# A nanobody against an ArsR family regulator

## The target and its site

The target was an ArsR family transcriptional regulator from Bacillota, or possibly one domain of it. The site was mostly helical, combining nonpolar side chains with charged and polar ones.

Target sequence: MEENFILEKKKFIENYNLARPIMTILGDEVRQEILLTLIETGGTGGIRVGEIQKRSHVSRSAVSHHLKILLNAGIINMRREGTKNYYYIDFDDSTVKPVILFWQQVEPMLKRCIKERESRG

Starting nanobody: EVQLQASGGGLVQAGGSLRLSCAASRSKYNFLLMGWYRQAPGKQRELVASIDLVGYTIYPDSVKGRFAISRDNAENTVYLQMNSLKPEDTAVYYCNTARSPDLDFWGQGTQVTVSS

Here is the predicted structure of the unmutated complex.
Amino acid sequence: MEENFILEKKKFIENYNLARPIMTILGDEVRQEILLTLIETGGTGGIRVGEIQKRSHVSRSAVSHHLKILLNAGIINMRREGTKNYYYIDFDDSTVKPVILFWQQVEPMLKRCIKERESRG
Amino acid sequence: EVQLQASGGGLVQAGGSLRLSCAASRSKYNFLLMGWYRQAPGKQRELVASIDLVGYTIYPDSVKGRFAISRDNAENTVYLQMNSLKPEDTAVYYCNTARSPDLDFWGQGTQVTVSS
């Protein structure tokens, strides 16, 4: 029982470590605001950095920095029309899958921890 | 298809230093986790260092304080600075990158030999 629980914790931590960078990226307040702006105002076409900046309390250069982080992580994408860049939410499967798999294990692990605490008295 | 090219291995005397590098080809996105593993003859492959997309690092106690991992996300390259090398560090060093739990890539390995 205790050895099996140790192995369960090791696997949980391994899943966490793979998901951790995406969760850290999504945990930033400014990046959350950008993503919400993309959700609220983004149709199928995306929106430009100037429109994102209007709804943000940080500079255009800061918005561009955050957009680059989100792009490189596979959370958003960009399409170009002439000289105009349009940003939209486009989660890549490889980005989303580690996060989904980790959170699917959170409830089972919590239940396992409760069971272990109860059996120890 | 991602290809990994490791370099920087060689022969060095105990107490010396080496810097390994590993460049990953053709990726639209940065890898979530990059790392270095090593395997000595007759032993299992073991983690030496890992670094995630946002710079969080993990080291086993055997190398902590002596080795430093870093990554250049723009070049999809991971580095391992190895200082205060010991004969026990002799092994083939492999770089590894991962994008998801079931999708990772391995380099061909580079030999590090530390003479006493």
């Amino acid at each position: 029982m205790e050895e099996n629980f140790i192995l369960e914790k090791k696997k949980f931590i391994e899943n966490y470590n793979l998901a951790r960078p995406i969760m850290t990226i999504l945990g930033d307040e400014v990046r959350q605001e950008i993503l919400l702006t993309l959700i609220e105002t983004g149709g199928t076409g995306g929106i430009r950095v100037g429109e994102i900046q209007k709804r943000s309390h940080v500079s255009r250069s800061a918005v561009s920095h955050h957009l680059k982080i989100l792009l490189n992580a596979g959370i958003i994408n960009m399409r170009r029309e002439g000289t105009k860049n349009y940003y939209y939410i486009d989660f890549d499967d490889s980005t989303v899958k580690p996060v989904i798999l980790f959170w699917q294990q959170v409830e089972p692990m919590l239940k396992r921890c409760i069971k272990e605490r109860e059996s120890r008295g | 298809e991602v290809q990994l090219q490791a370099s920087g291995g060689g022969l060095v005397q105990a107490g010396g230093s080496l810097r390994l590098s590993c460049a990953a080809s053709r990726s639209k996105y940065n890898f979530l986790l990059m790392g270095w593993y090593r395997q000595a003859p007759g032993k299992q492959r073991e983690l030496v260092a890992s670094i995630d997309l946002v710079g969080y690092t993990i080291y086993p106690d055997s190398v902590k304080g002596r080795f430093a991992i870093s990554r250049d996300n723009a070049e999809n390259t991971v580095y391992l600075q190895m200082n205060s090398l010991k004969p026990e560090d002799t092994a083939v060093y492999y770089c590894n990158t991962a994008r998801s739990p079931d999708l990772d890539f391995w380099g061909q390995g580079t030999q590090v030999t530390v003479s006493s």

Residues are numbered sequentially along each chain, not by an antibody scheme. Every structure and outcome here was computed, and nothing was measured.

The nanobody's CDR1 and CDR2 loops covered target L18, P21, I22 and I25, while CDR3 lay along the target stretch from D92 to L101. Each step changed the working design, the best one up to that point.

## CDR1 and CDR3 across the helical face

The first step combined L32R and D102S. Binder L32 had rested against target L18, P21, I22 and P98, and binder D102 had formed a salt bridge with target K97. Predicted affinity decreased sharply, and no reliable pose emerged. Pushing a charge into a nonpolar patch was probably costly, although the lost salt bridge may have contributed.

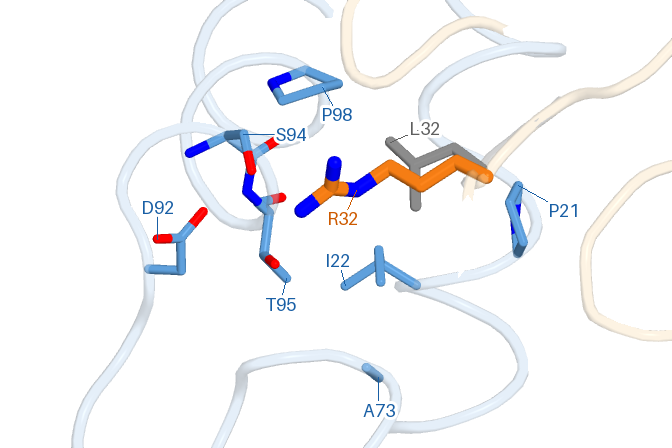
L32R overlaid on the earlier pose near target P21, I22 and P98, with the old side chain gray, the new one orange and target residues blue. Dashes in these pictures mark polar contacts in a single prediction; a bond that most other predictions lack is treated as absent in the text.

Next came K28E and R99K. Binder K28 had only grazed target N77, whereas R99 had a salt bridge to target D92 and a hydrogen bond to S94. This variant underperformed badly in silico and could not be placed with confidence. Lysine keeps the charge but lacks arginine's broad hydrogen-bonding head, a possible cause that could not be separated from the charge reversal at 28.

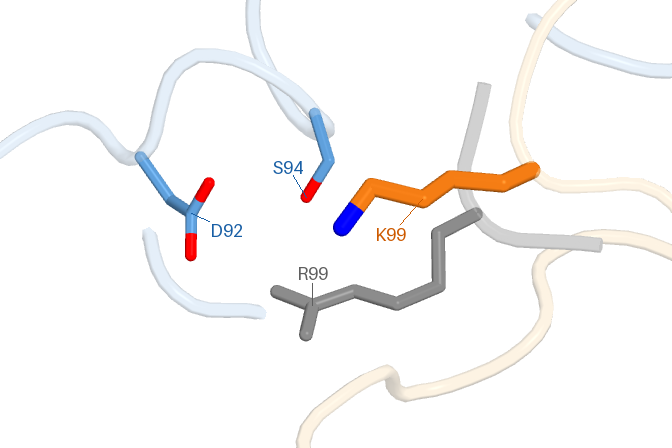
R99K beside target D92 and S94.

Y29K and Y56L replaced two binder tyrosines, which had lain against target G74 and D92, and target R20, respectively. The modelled interaction got weaker, leaving the pose uncertain. Losing either ring's flat packing surface could have been responsible.

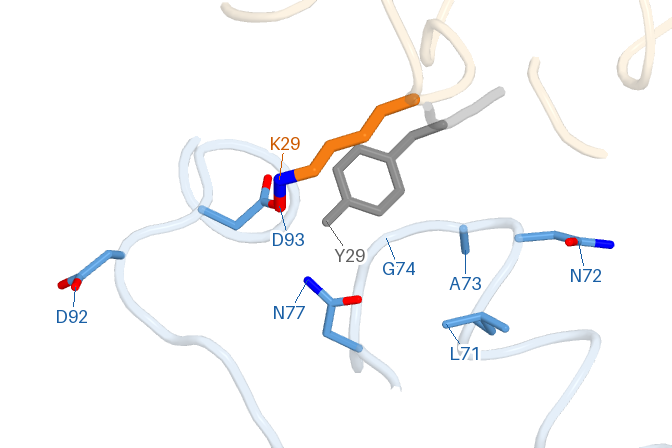
Y29K near target N72, A73, G74 and D92.

The following step paired N30D with P101V. Binder N30 had made a backbone-to-backbone hydrogen bond with target N72, and P101 had touched target L18, P98 and L101. Predicted affinity increased, and this became the working design.

D30 kept the backbone bond and also packed against target N72, while V101 retained proline's partners and added target K97. Elsewhere, binder Y29 reached target A73, and R99 gained hydrogen bonds to target T95 and the A73 backbone. Binder L53 lost target A73, R99 no longer packed on target S94, and the salt bridge from binder D102 disappeared. The loops may have settled into a better fit, but neither change could be credited alone.

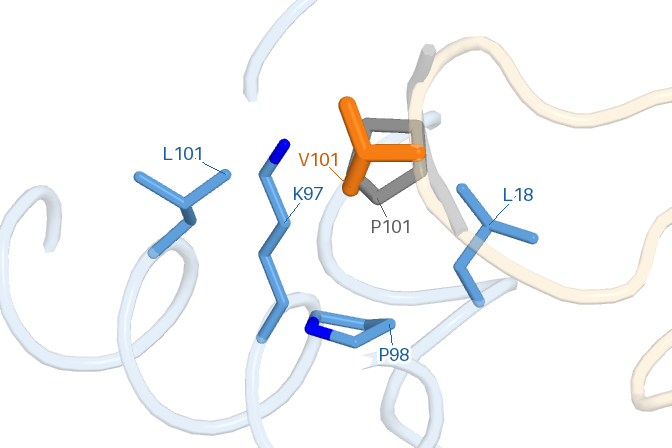
P101V among target L18, K97, P98 and L101.

S100I and V101A then altered neighbors in CDR3. Binder S100 had hydrogen-bonded to the backbone of target S94, and V101 had sat against target L18, K97, P98 and L101. The pair was inferior by the score and gave no dependable pose. Isoleucine may have crowded position 100, or alanine may have covered too little of the nonpolar patch.

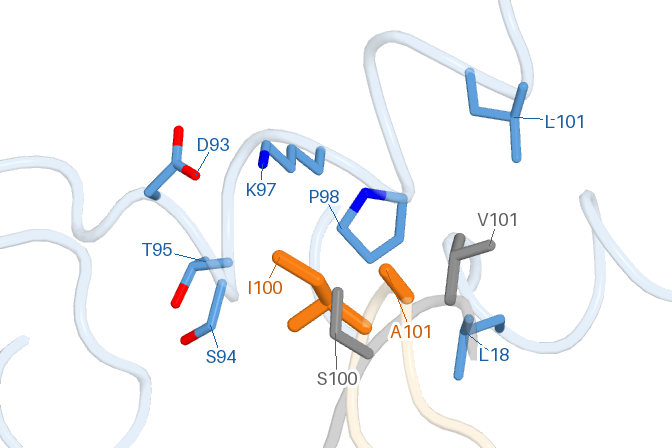
S100I and V101A near target L18, S94, P98 and L101.

## Around target L18, P21 and S94

L33W and L53F enlarged two binder leucines, the first touching target L18 and the second target P21 and I25. The modelled interaction became much weaker, with no convincing placement. Both positions stayed hydrophobic, so the likely problem was the size or shape of at least one ring.

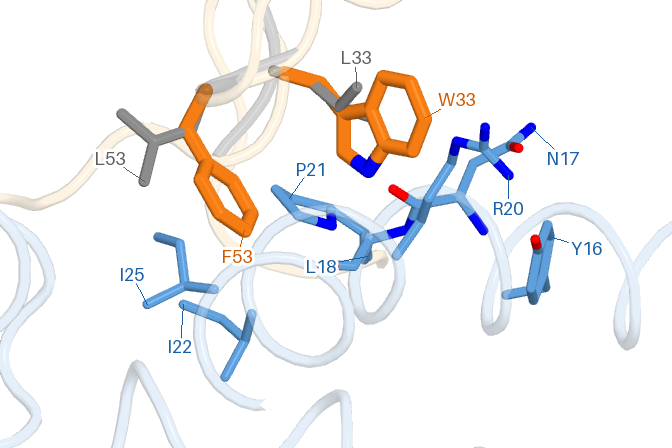
L33W and L53F overlaid on the earlier pose near target L18, P21 and I25.

A98G removed a single methyl group from a binder residue that had scarcely reached target L18. It underperformed by a wide margin in silico, and its pose was unresolved. So slight a contact did not explain this; glycine may have loosened the base of CDR3.

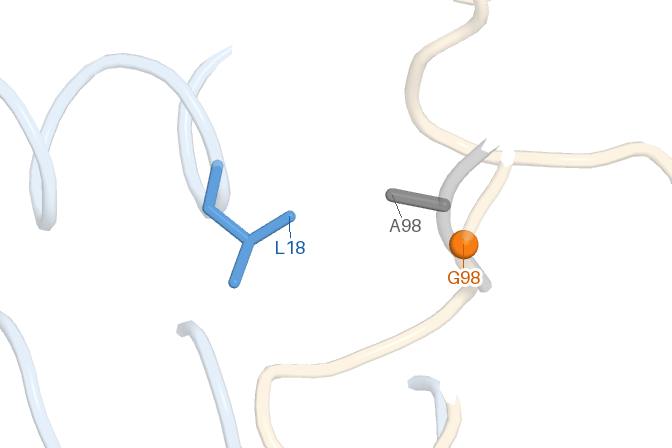
A98G beside target L18.

R99K was then tried alone. In the working design, this arginine hydrogen-bonded to target S94, T95 and the backbone of A73. Predicted affinity fell steeply, and the model found no trustworthy pose. Positive charge was evidently not enough: arginine's guanidinium group can donate hydrogen bonds over a wider span than lysine's amine.

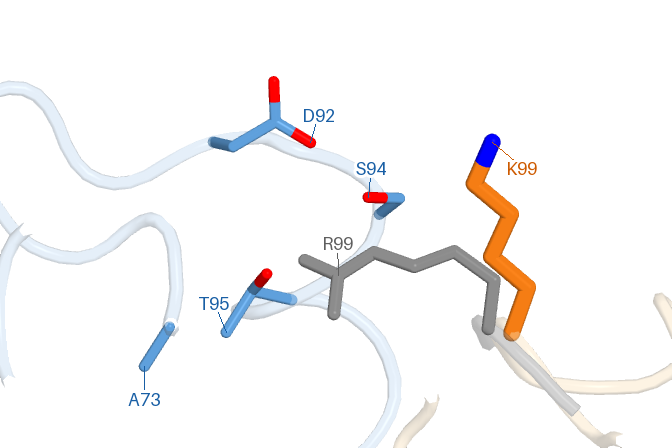
R99K near target A73, D92, S94 and T95.

One step changed all the CDRs, with Y29H, D52Q and S100I. Binder Y29 had covered target N72, A73, G74 and D92; D52 had a salt bridge with target R20 and touched P21; S100 had its bond to target S94. The result was far inferior by the score, without a settled pose. A smaller ring, a lost charge and added bulk were all plausible causes.

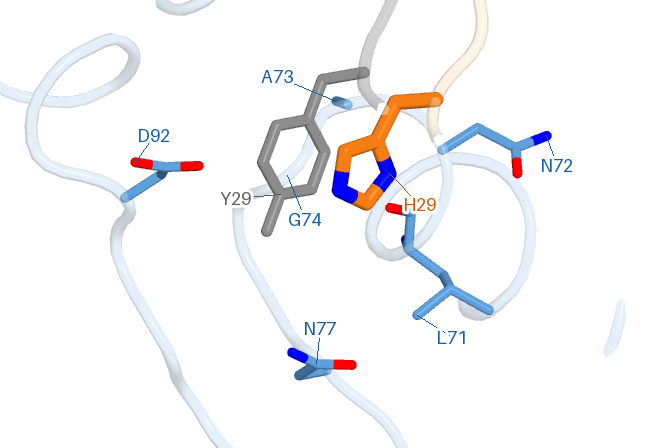
Y29H near target N72, A73, G74 and D92.

S100N came with V101P, which restored the original proline. The outgoing serine had bonded to target S94, and the valine had contacted target L18, K97, P98 and L101. Predicted affinity decreased, and the binder's placement was unclear. This was consistent with valine having helped earlier, but asparagine at 100 could equally have caused the drop.

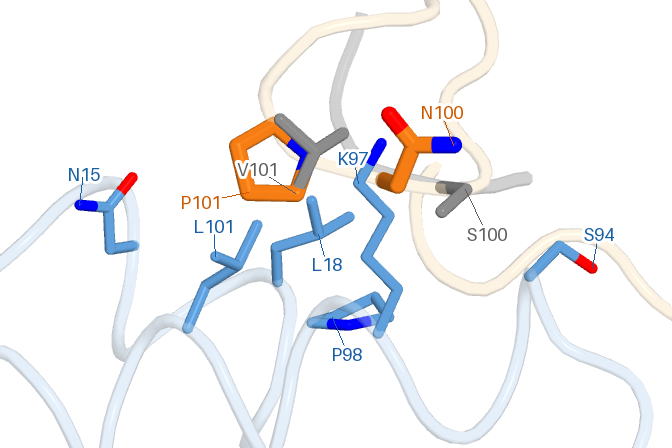
S100N and V101P near target L18, S94, K97 and P98.

## Target R20 and the neighboring surface

Y56L, now by itself, replaced the CDR2 tyrosine lying against target R20. It outperformed the working design in silico and was carried forward. L56 still packed on target R20, so the contacts offered no clear explanation, though leucine may have suited the nonpolar stem of that arginine. In hindsight, Y29K was the likelier liability in the earlier pairing.

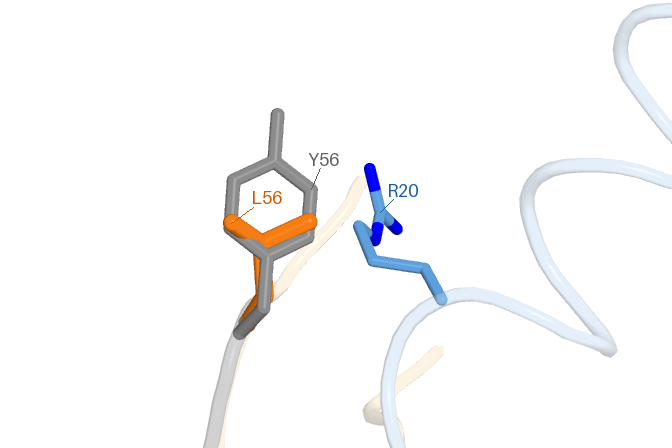
Y56L beside target R20.

Y29I, L33I and V101I introduced isoleucines together. Binder Y29 had spanned target N72 to G74 and D92, L33 had touched target L18, and V101 had met target L18, K97, P98 and L101. The modelled interaction weakened greatly, and no credible pose remained. Isoleucine may have replaced the ring at 29 poorly or overfilled position 101.

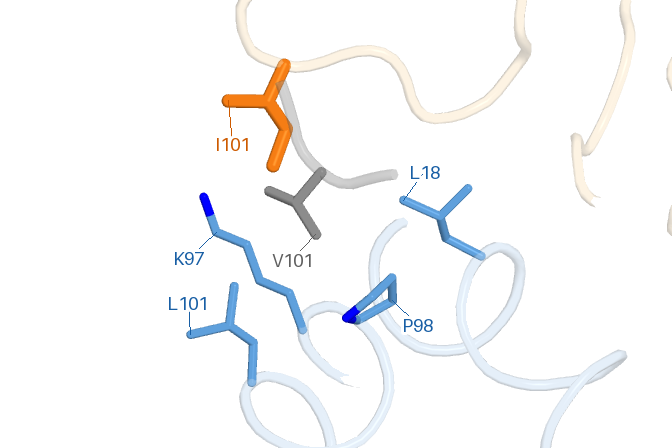
V101I overlaid on the earlier pose near target L18, K97, P98 and L101.

L33I alone reshaped that same binder contact with target L18. Predicted affinity was essentially unchanged, and the working design kept leucine. I33 touched target N17 as well as L18, to no apparent benefit. Its tolerance here suggested that the preceding loss involved Y29I, V101I or the combination.

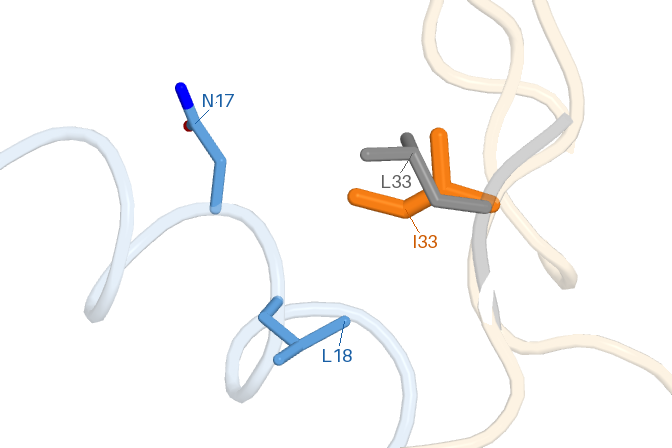
L33I beside target N17 and L18.

S100D put a carboxylate where the binder's serine had bonded to the backbone of target S94. The variant was greatly inferior by the score and had no reliable pose. Aspartate normally cannot donate a side-chain hydrogen bond, and it may have been too large here or repelled by target D92 and D93.

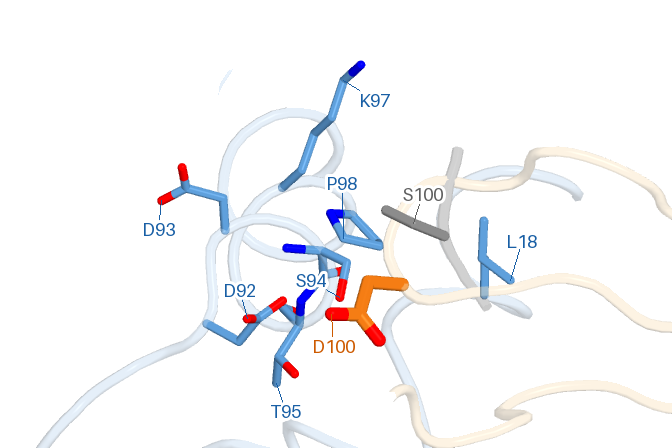
S100D overlaid on the earlier pose near target D92, D93, S94 and P98.

L56N swapped the binder leucine against target R20 for a polar residue of similar size. Predicted affinity decreased substantially. N56 still touched target R20, so mere contact was insufficient; the position seemed to prefer a nonpolar surface.

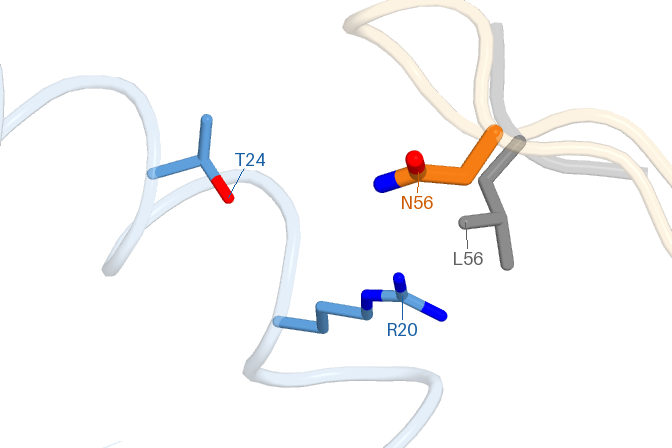
L56N near target R20 and T24.

L56F, A98R and S100G were made together. Binder L56 had packed on target R20, A98 had brushed target L18, and S100 had bonded to target S94. The modelled interaction got stronger, and all three changes entered the working design.

F56 stayed against target R20, R98 now packed on target L18, and G100 only skimmed target L18, S94 and P98. Phenylalanine can stack with arginine, the long stem of R98 may have covered the target leucine, and glycine may have relieved crowding. None was tested alone, but the serine's hydrogen bond was dispensable in this combination.

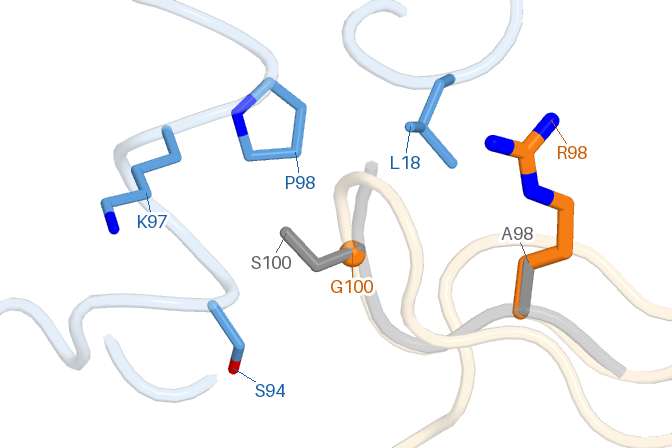
A98R and S100G near target L18, S94, K97 and P98.

## The whole interface

That design was the best overall, carrying N30D, Y56F, A98R, S100G and P101V. It far outperformed the starting nanobody in silico, although its predicted interface was only moderately confident.

Final sequence: EVQLQASGGGLVQAGGSLRLSCAASRSKYDFLLMGWYRQAPGKQRELVASIDLVGFTIYPDSVKGRFAISRDNAENTVYLQMNSLKPEDTAVYYCNTRRGVDLDFWGQGTQVTVSS

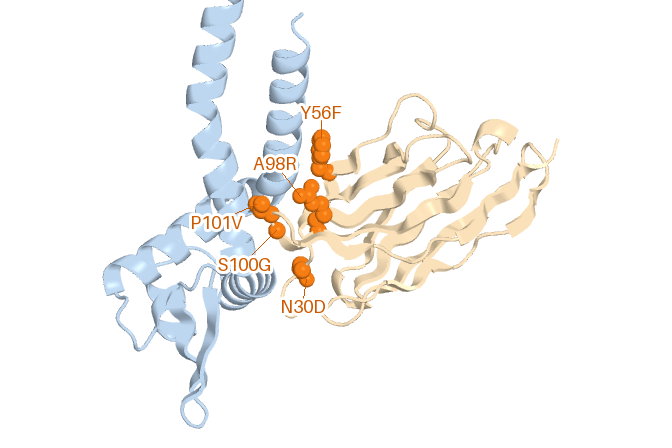
The final complex, with the target pale blue, the binder pale orange and side chains that differ from the start as orange spheres.

## What this target wants from a binder

The predictions favored aliphatic side chains at binder positions 32, 33, 53 and 54, covering target L18, P21, I22 and I25, with valine at 101 against target K97 and P98. Across from target R20, they favored a nonpolar residue at 56: leucine or, alongside other changes, phenylalanine.

The clearest polar preference was for binder R99, bonding to target A73, S94 and T95. The best design also kept Y29 over target N72 to G74, a backbone bond from D30 to target N72, and D52 against target P21. It paired arginine at 98 with glycine at 100, and every variant with a residue larger than serine at 100 fared worse.

The predictions argued most directly against lysine at 99, glycine at 98, aspartate at 100 and asparagine at 56. Charge at 32, large rings at 33 or 53, and replacements for Y29 also looked unfavorable, though these were only seen in combination with other changes.